# Designing a nanobody against ribosomal protein uL30

The target was uL30 from Clostridia, a protein of the large ribosomal subunit.

Target sequence: MAETKKPAAKKPAAKKPAVKKAASLTIKLTRSLSGRSEKQIATAQSLGLKKIGDVTVQPDNAQTNGKIAKISHMVLVTKA

Starting nanobody (VHH): QVQLQESGGGSVQAGGSLKLSCAASGRTVFFLEMGWFRQAPGQDREFVATIILSYVARYADSVKGRFTISRDNAKNTGYLQMNSLKPEDTAVYYCAAALRGGGDRAEGYDYWGQGTQVTVSS

Computed backbone of the complex, before any changes:
């Protein structure tokens, strides 16, 4: 009986779909939306941020960068 | 402690180009905003350009169309491409960074480099 040993060091990565790693940002609301302009509130909510401590993960692209810039003083951003 | 280090300064004739770099080291802190300021002798520090993340850039009117700011977030590195340089661009250029929005005022930035001299001769 021939015993076939798995080549544990070699994965068939070429055959499996390689998910392209998307750059992402972790965005945390650190200041209250209370008393902010309606545009700032809408921007925060479009990112899924409503109350202090809320966290969202969003793609690092021009649209997300623009939203963050509008509320930059109210959020903490790191790389996901 | 975060340390910013400028490079790429030097002397160039009017009409020439320089590319400044700013690298962060010491500890891994993600900056929301990176910027460039400059100071000529006897003058206050002047805003040049700033960038939030990778895509949201702003420029002083005096450099619009001639300077381009960029950054590589993965390396915590910022860049300032300076084209069509003029003698009035002569100054010490400072890299700055902020954990939150810094804007066009020096007071909004938490970290500063030591400066690199740019001299543009006619």
């Amino acid at each position: 009986m021939a015993e076939t040993k798995k080549p544990a060091a070699k994965k068939p990565a070429a055959k499996k779909p390689a998910v392209k790693k998307a750059a992402s940002l972790t965005i945390k609301l650190t200041r209250s939306l209370s008393g902010r302009s309606e545009k700032q509130i809408a921007t925060a909510q479009s990112l899924g941020l409503k109350k202090i401590g809320d966290v969202t993960v969003q793609p690092d692209n021009a649209q997300t960068n623009g939203k963050i810039a509008k509320i930059s003083h109210m959020v903490l951003v790191t790389k996901a | 402690q975060v340390q910013l280090q400028e490079s790429g300064g030097g002397s160039v004739q009017a009409g020439g180009s320089l590319k400044l770099s700013c690298a962060a080291s010491g500890r891994t802190v993600f900056f929301l905003e990176m910027g460039w300021f400059r100071q000529a002798p006897g003058q206050d520090r002047e805003f040049v350009a700033t960038i939030i993340l990778s895509y949201v850039a702003r420029y002083a009117d005096s450099v619009k169309g001639r300077f381009t700011i960029s950054r590589d977030n993965a390396k915590n590195t910022g860049y300032l491409q300076m084209n069509s340089l003029k003698p009035e661009d002569t100054a010490v250029y400072y890299c700055a960074a902020a954990l939150r929005g810094g804007g066009d005022r020096a007071e909004g930035y938490d970290y500063w480099g030591q400066g690199t001299q740019v001299t543009v001769s006619s």

The target site combined a helical stretch (Ala62 to Ala69), strand residues (Leu25 and Val75 to Lys79) and nearby loops. Residues are numbered sequentially along each chain, without an antibody numbering scheme. All structures and binding effects described here were predicted, not measured.

Each mutant was built on the running best, initially the starting nanobody, and compared with it. Substitutions always refer to the binder.

## 1. Position 58

The p.Arg58Lys mutant ranked about the same and was not kept. Neither side chain at this CDR2 position made steady contact with the target, and the positive charge was preserved.

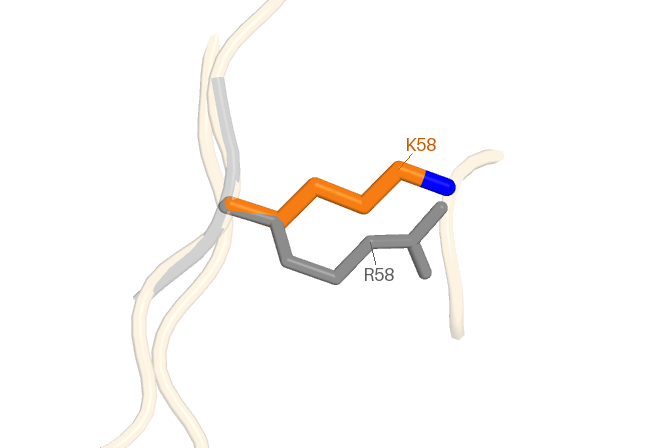
Close-up of p.Arg58Lys, with the old side chain gray and the new one orange; target residues, blue in other close-ups, are too distant to appear. These views use one predicted model apiece and draw its polar contacts as dashes; only those that persist from model to model count as bonds in the text.

## 2. Position 55

With p.Tyr55Asp, the design ranked far worse. In CDR2, Tyr55 had rested against target Asn61, Ala62 and Asn65, with a backbone hydrogen bond to Asn65. The mutant could not be docked reliably, perhaps because aspartate removed the ring and put negative charge near target Asp60.

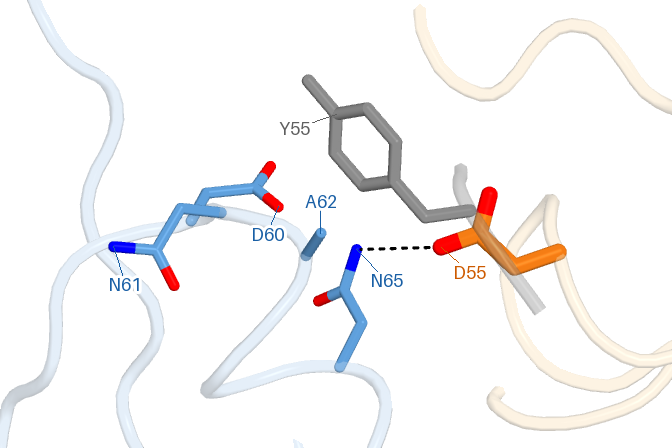
p.Tyr55Asp beside target Asp60, Asn61, Ala62 and Asn65.

## 3. Positions 29, 53 and 55

The combination p.Val29Asp/p.Leu53Val/p.Tyr55Phe ranked better and became the running best. CDR1 position 29 had no steady contact before or after. In CDR2, Val53 lay against target Leu25, Asn65 and Ile68, as leucine had. Phe55 kept the tyrosine's contacts and also reached target Asp60, to which binder Ser54 gained a hydrogen bond.

Slightly smaller side chains may have let CDR2 settle closer, but this mutant alone could not apportion the credit.

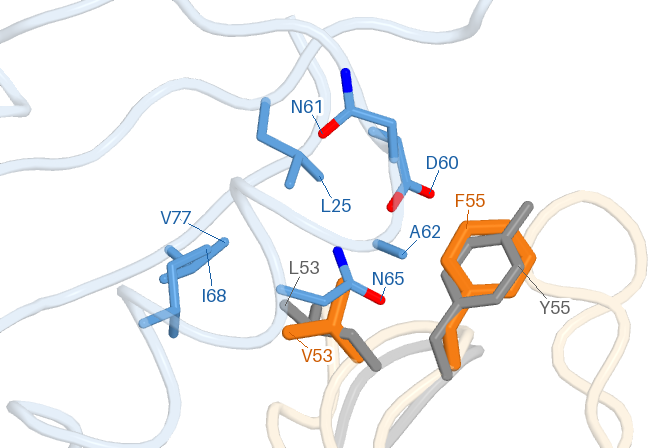
p.Leu53Val and p.Tyr55Phe with target Leu25, Asp60, Asn61, Ala62, Asn65, Ile68 and Val77.

## 4. Position 54

The p.Ser54Trp substitution was computed to be highly unfavorable. Ser54 had hydrogen-bonded to target Asp60 and, through its backbone, to Asn65. No dependable binding mode emerged with tryptophan, which lacked the hydroxyl and was probably too large for this spot.

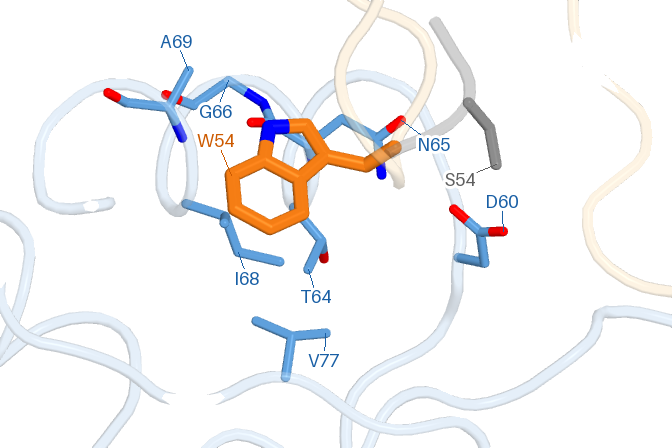
p.Ser54Trp overlaid on the earlier pose, near target Asp60, Asn65 and Ile68.

## 5. Position 53

The p.Val53Asn mutant ranked worse. Valine had nestled against target Leu25, Asn65 and Ile68, whereas the mutant's placement was uncertain. A polar amide was probably a poor partner for the nonpolar leucine and isoleucine.

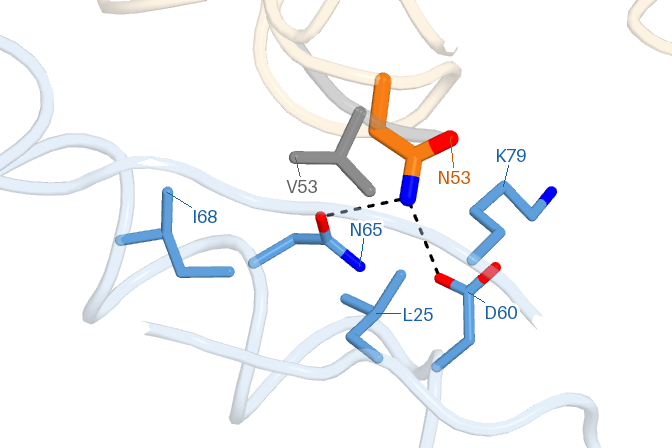
p.Val53Asn among target Leu25, Asp60, Asn65, Ile68 and Lys79.

## 6. Positions 32, 54 and 56

Together, p.Leu32Phe/p.Ser54His/p.Val56His ranked far worse. CDR1 Leu32 had touched target Ser72 and Val77, Ser54 had bonded to Asp60 and Asn65, and CDR2 Val56 had leaned on Asn65. The new rings may have crowded the interface, but the mutant gave no trustworthy complex and no single substitution could be blamed.

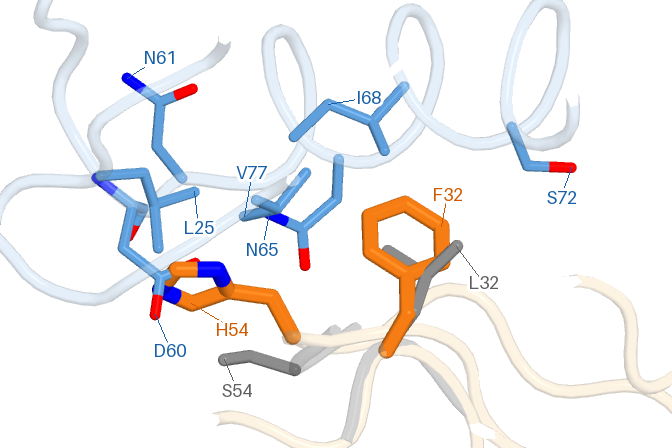
p.Leu32Phe and p.Ser54His overlaid on the earlier pose, near target Asp60, Asn65, Ser72 and Val77.

## 7. Positions 30, 52 and 100

The p.Phe30Tyr/p.Ile52Trp/p.Arg100His mutant was computed to be strongly unfavorable. CDR1 Phe30 had covered target Val77, Thr78 and Lys79, and CDR2 Ile52 had met Ala69. CDR3 Arg100 had hydrogen-bonded to target Thr30 and the Val75 backbone, despite the like charge of nearby Arg31. The mutant's orientation was unresolved; an added hydroxyl, extra bulk or shorter reach could each have contributed.

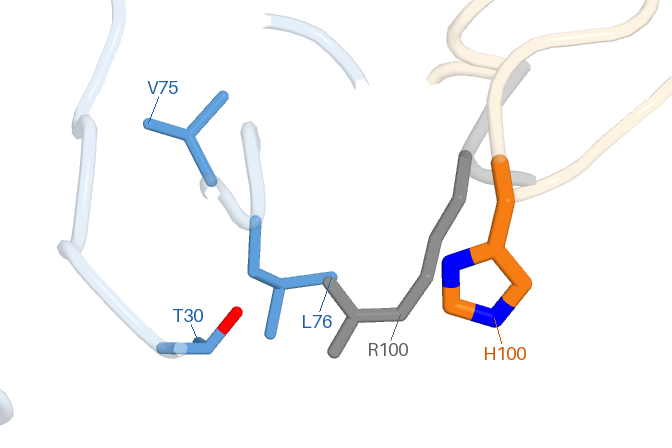
p.Arg100His overlaid on the earlier pose, beside target Thr30, Val75 and Leu76.

## 8. Position 55

Introducing p.Phe55Arg made the design rank far worse. The ring had lain across target Asp60, Asn61, Ala62 and Asn65. Arginine might have paired with Asp60, yet no reliable pose appeared. Since both charges had now fared badly here, ring packing seemed more important than charge pairing.

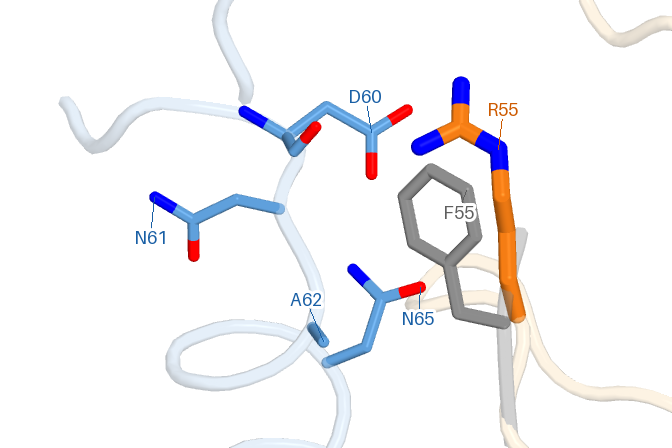
p.Phe55Arg overlaid on the earlier pose, beside target Asp60, Asn61, Ala62 and Asn65.

## 9. Position 52

The p.Ile52Phe mutant ranked far worse. Isoleucine had rested on Ala69 of the target helix, and phenylalanine left the docking uncertain. Both are hydrophobic, so shape was the likelier issue.

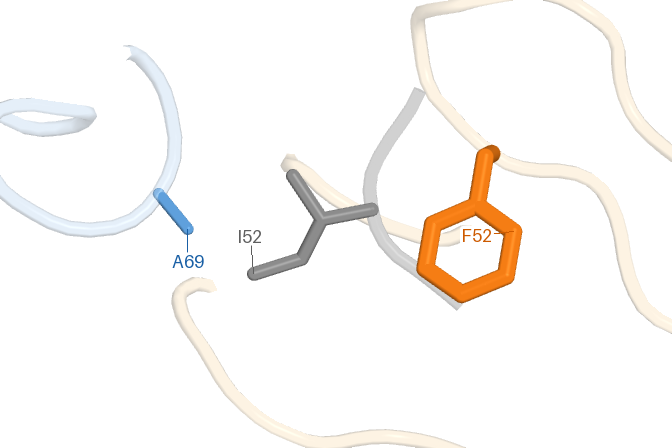
p.Ile52Phe next to target Ala69.

## 10. Position 28

With p.Thr28Ile, the design ranked far better and became the running best. Neither residue at this CDR1 position touched the target steadily, but neighboring Asp29 now packed against target Lys79. Isoleucine may have shifted the loop, although the contacts did not fully explain so large a gain.

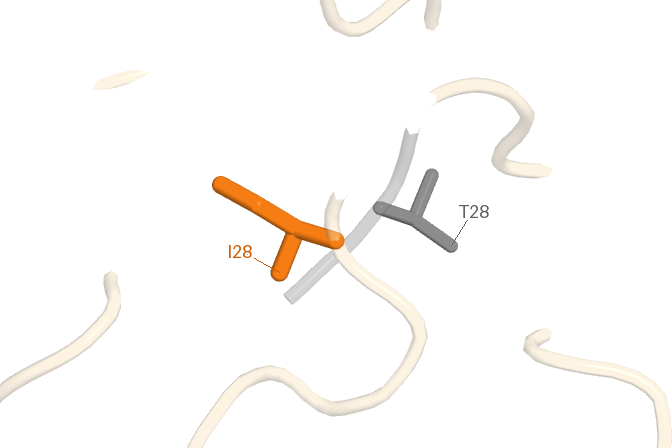
p.Thr28Ile, with no target residue near enough to draw.

## 11. Positions 30, 32 and 101

The set p.Phe30Glu/p.Leu32Asn/p.Gly101Gln was computed to be very unfavorable. Phe30 had packed against target Leu25, Val77, Thr78 and Lys79, and Leu32 against Ser72 and Val77, while CDR3 Gly101 had only grazed Ser72. No credible complex was obtained. Losing hydrophobic cover over the target strands was a plausible cause, though the glutamine could also have mattered.

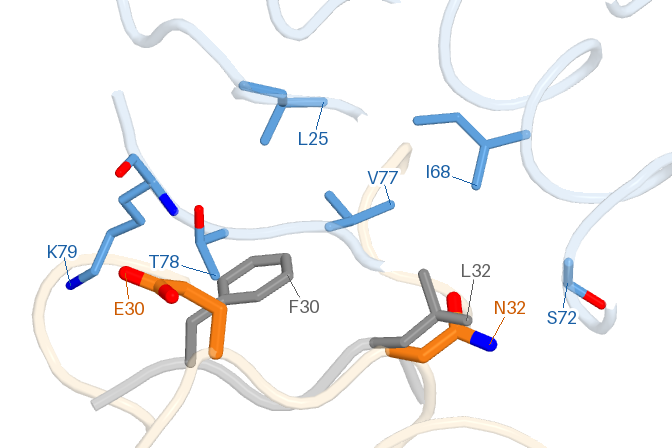
p.Phe30Glu and p.Leu32Asn overlaid on the earlier pose, near target Leu25, Ser72, Val77 and Lys79.

## 12. Position 58

Tried on the updated running best, p.Arg58Lys again left the ranking essentially unchanged and was not adopted. Both side chains still lacked a steady target partner.

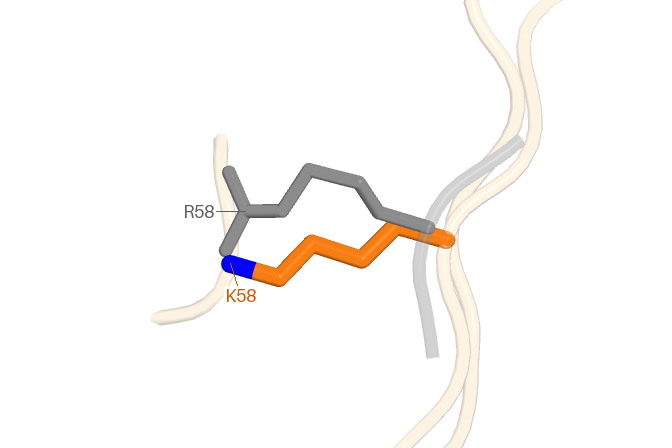
p.Arg58Lys, with no target residue within drawing distance.

## 13. Position 52

The p.Ile52Leu mutant ranked far worse. Ile52 had contacted target Ala69, but its isomer could not be placed with confidence. Leucine has the same size and branches one carbon farther out, which suggested that this position needed isoleucine's particular shape.

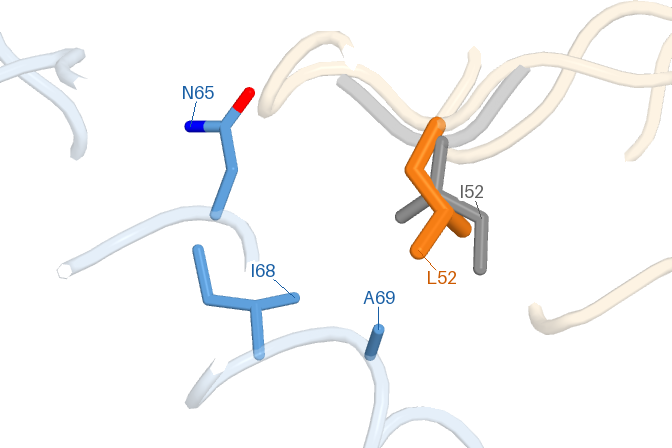
p.Ile52Leu overlaid on the earlier pose, beside target Asn65, Ile68 and Ala69.

## 14. Positions 29, 52 and 101

Combining p.Asp29Leu/p.Ile52Val/p.Gly101Glu was computed to be highly unfavorable. Asp29 had packed against target Lys79 and bonded to it through the backbone, Ile52 had met Ala69, and Gly101 had brushed Ser72. The mutant had no well-defined pose. Removing an acid near lysine, shortening residue 52 and enlarging the glycine were all possible causes.

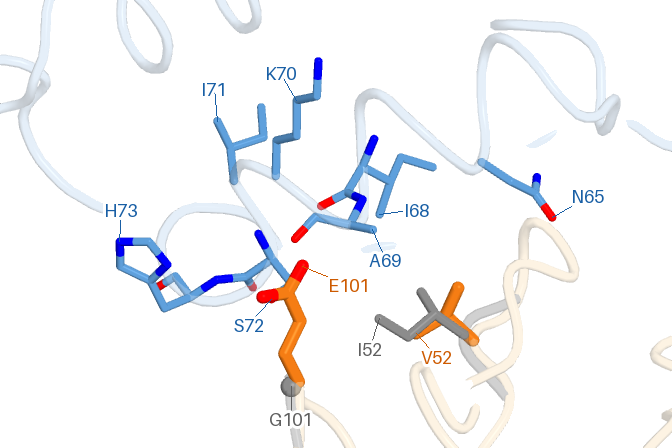
p.Ile52Val and p.Gly101Glu overlaid on the earlier pose, near target Ile68, Ala69, Ser72 and His73.

## 15. Position 53

The reversion p.Val53Leu ranked far worse. Leucine still touched target Leu25, Asn65 and Ile68, but contacts vanished elsewhere: binder Asp29 no longer packed on Lys79, and Ser54 and Phe55 both lost Asp60.

The longer side chain may have propped the binder away from the surface. This isolated the benefit of valine in the current background, and showed that a residue could keep its own partners while costing other residues theirs.

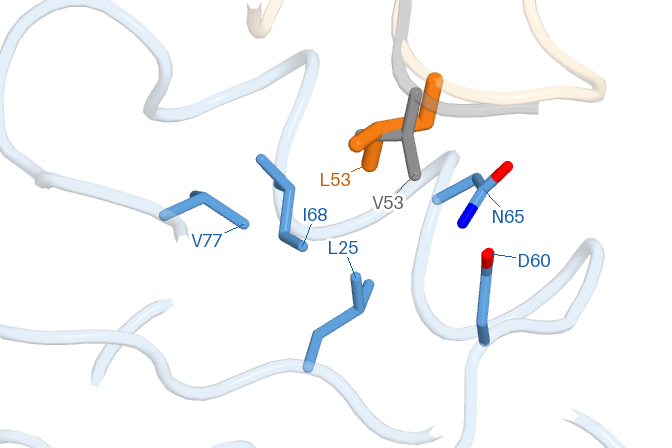
p.Val53Leu among target Leu25, Asp60, Asn65, Ile68 and Val77.

## 16. Position 55

With p.Phe55Gln, the design ranked far worse. Phenylalanine had spanned target Asp60, Asn61, Ala62 and Asn65, while glutamine gave no convincing binding mode. A neutral polar residue thus fared like the charged ones, strengthening the inference that the ring mattered.

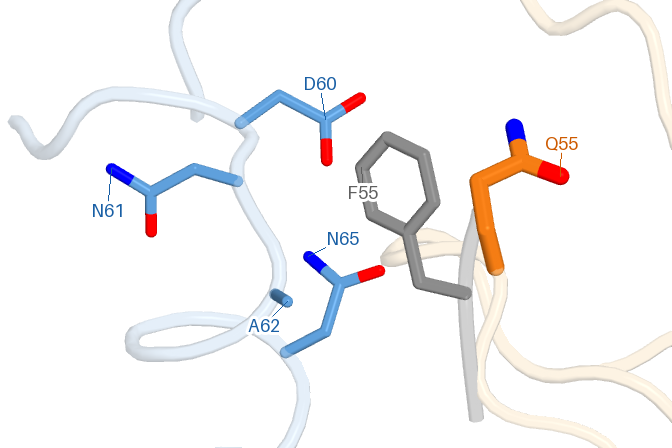
p.Phe55Gln overlaid on the earlier pose, beside target Asp60, Asn61, Ala62 and Asn65.

## 17. Position 100

The p.Arg100Lys substitution was computed to be roughly neutral, so arginine stayed. Lysine kept both the hydrogen bond to target Thr30 and the proximity to positively charged Arg31. Either long donor apparently served.

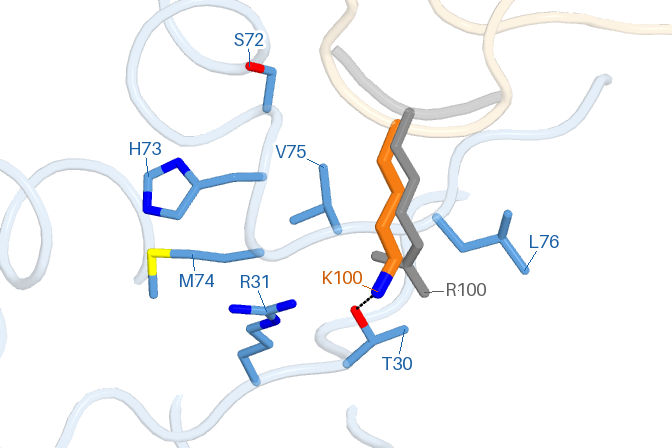
p.Arg100Lys near target Thr30, Arg31, His73, Val75 and Leu76.

## 18. Position 102

The p.Gly102Ala mutant ranked better and became the running best. This CDR3 position had no steady target contact in either form. However, binder Gly101 gained a backbone-to-backbone hydrogen bond with target Ser72, and Leu32 reached Ile68, while Phe55 lost Ala62. Alanine restricts backbone motion more than glycine and may have steadied the loop.

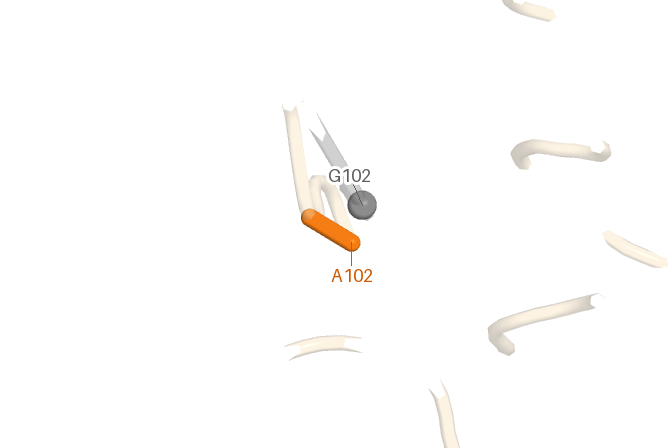
p.Gly102Ala, with no target residue close enough to show.

## What the predictions favored

The overall best design carried p.Thr28Ile/p.Val29Asp/p.Leu53Val/p.Tyr55Phe/p.Gly102Ala. It ranked far better than the start, and its interface was predicted with confidence.

Final sequence: QVQLQESGGGSVQAGGSLKLSCAASGRIDFFLEMGWFRQAPGQDREFVATIIVSFVARYADSVKGRFTISRDNAKNTGYLQMNSLKPEDTAVYYCAAALRGAGDRAEGYDYWGQGTQVTVSS

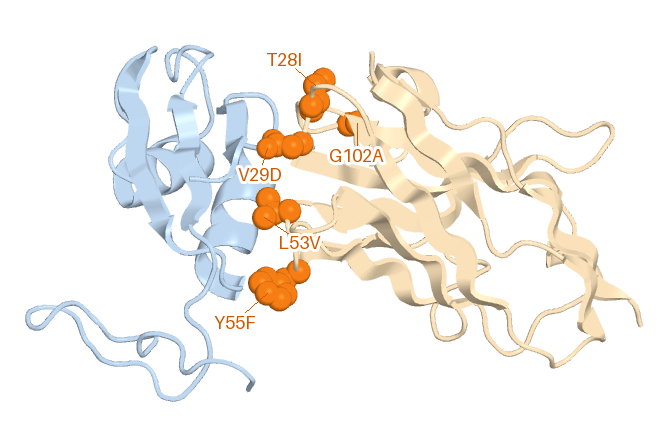
The final complex, with the target pale blue, the binder pale orange and side chains that differ from the start as orange spheres.

Around the target helix, the predictions favored a closely fitted CDR2: isoleucine at 52 against Ala69, compact nonpolar valine at 53 against Leu25 and Ile68, small hydrogen-bonding serine at 54 by Asp60, and an aromatic ring at 55 over Asp60, Asn61 and Asn65. Binder Val56 also lay on this helix.

The best models placed hydrophobic Phe30 and Leu32 against target Val77, with Asp29 beside Lys79, although these binder positions were only changed in combinations. In CDR3, arginine or lysine at 100 reached target Thr30, and the Gly101 backbone bonded to Ser72. Ile28 and Ala102 were favored without steady contacts, probably through loop shape.

The predictions argued against phenylalanine or leucine at 52, leucine or asparagine at 53, tryptophan at 54, and charged or amide side chains in place of the ring at 55.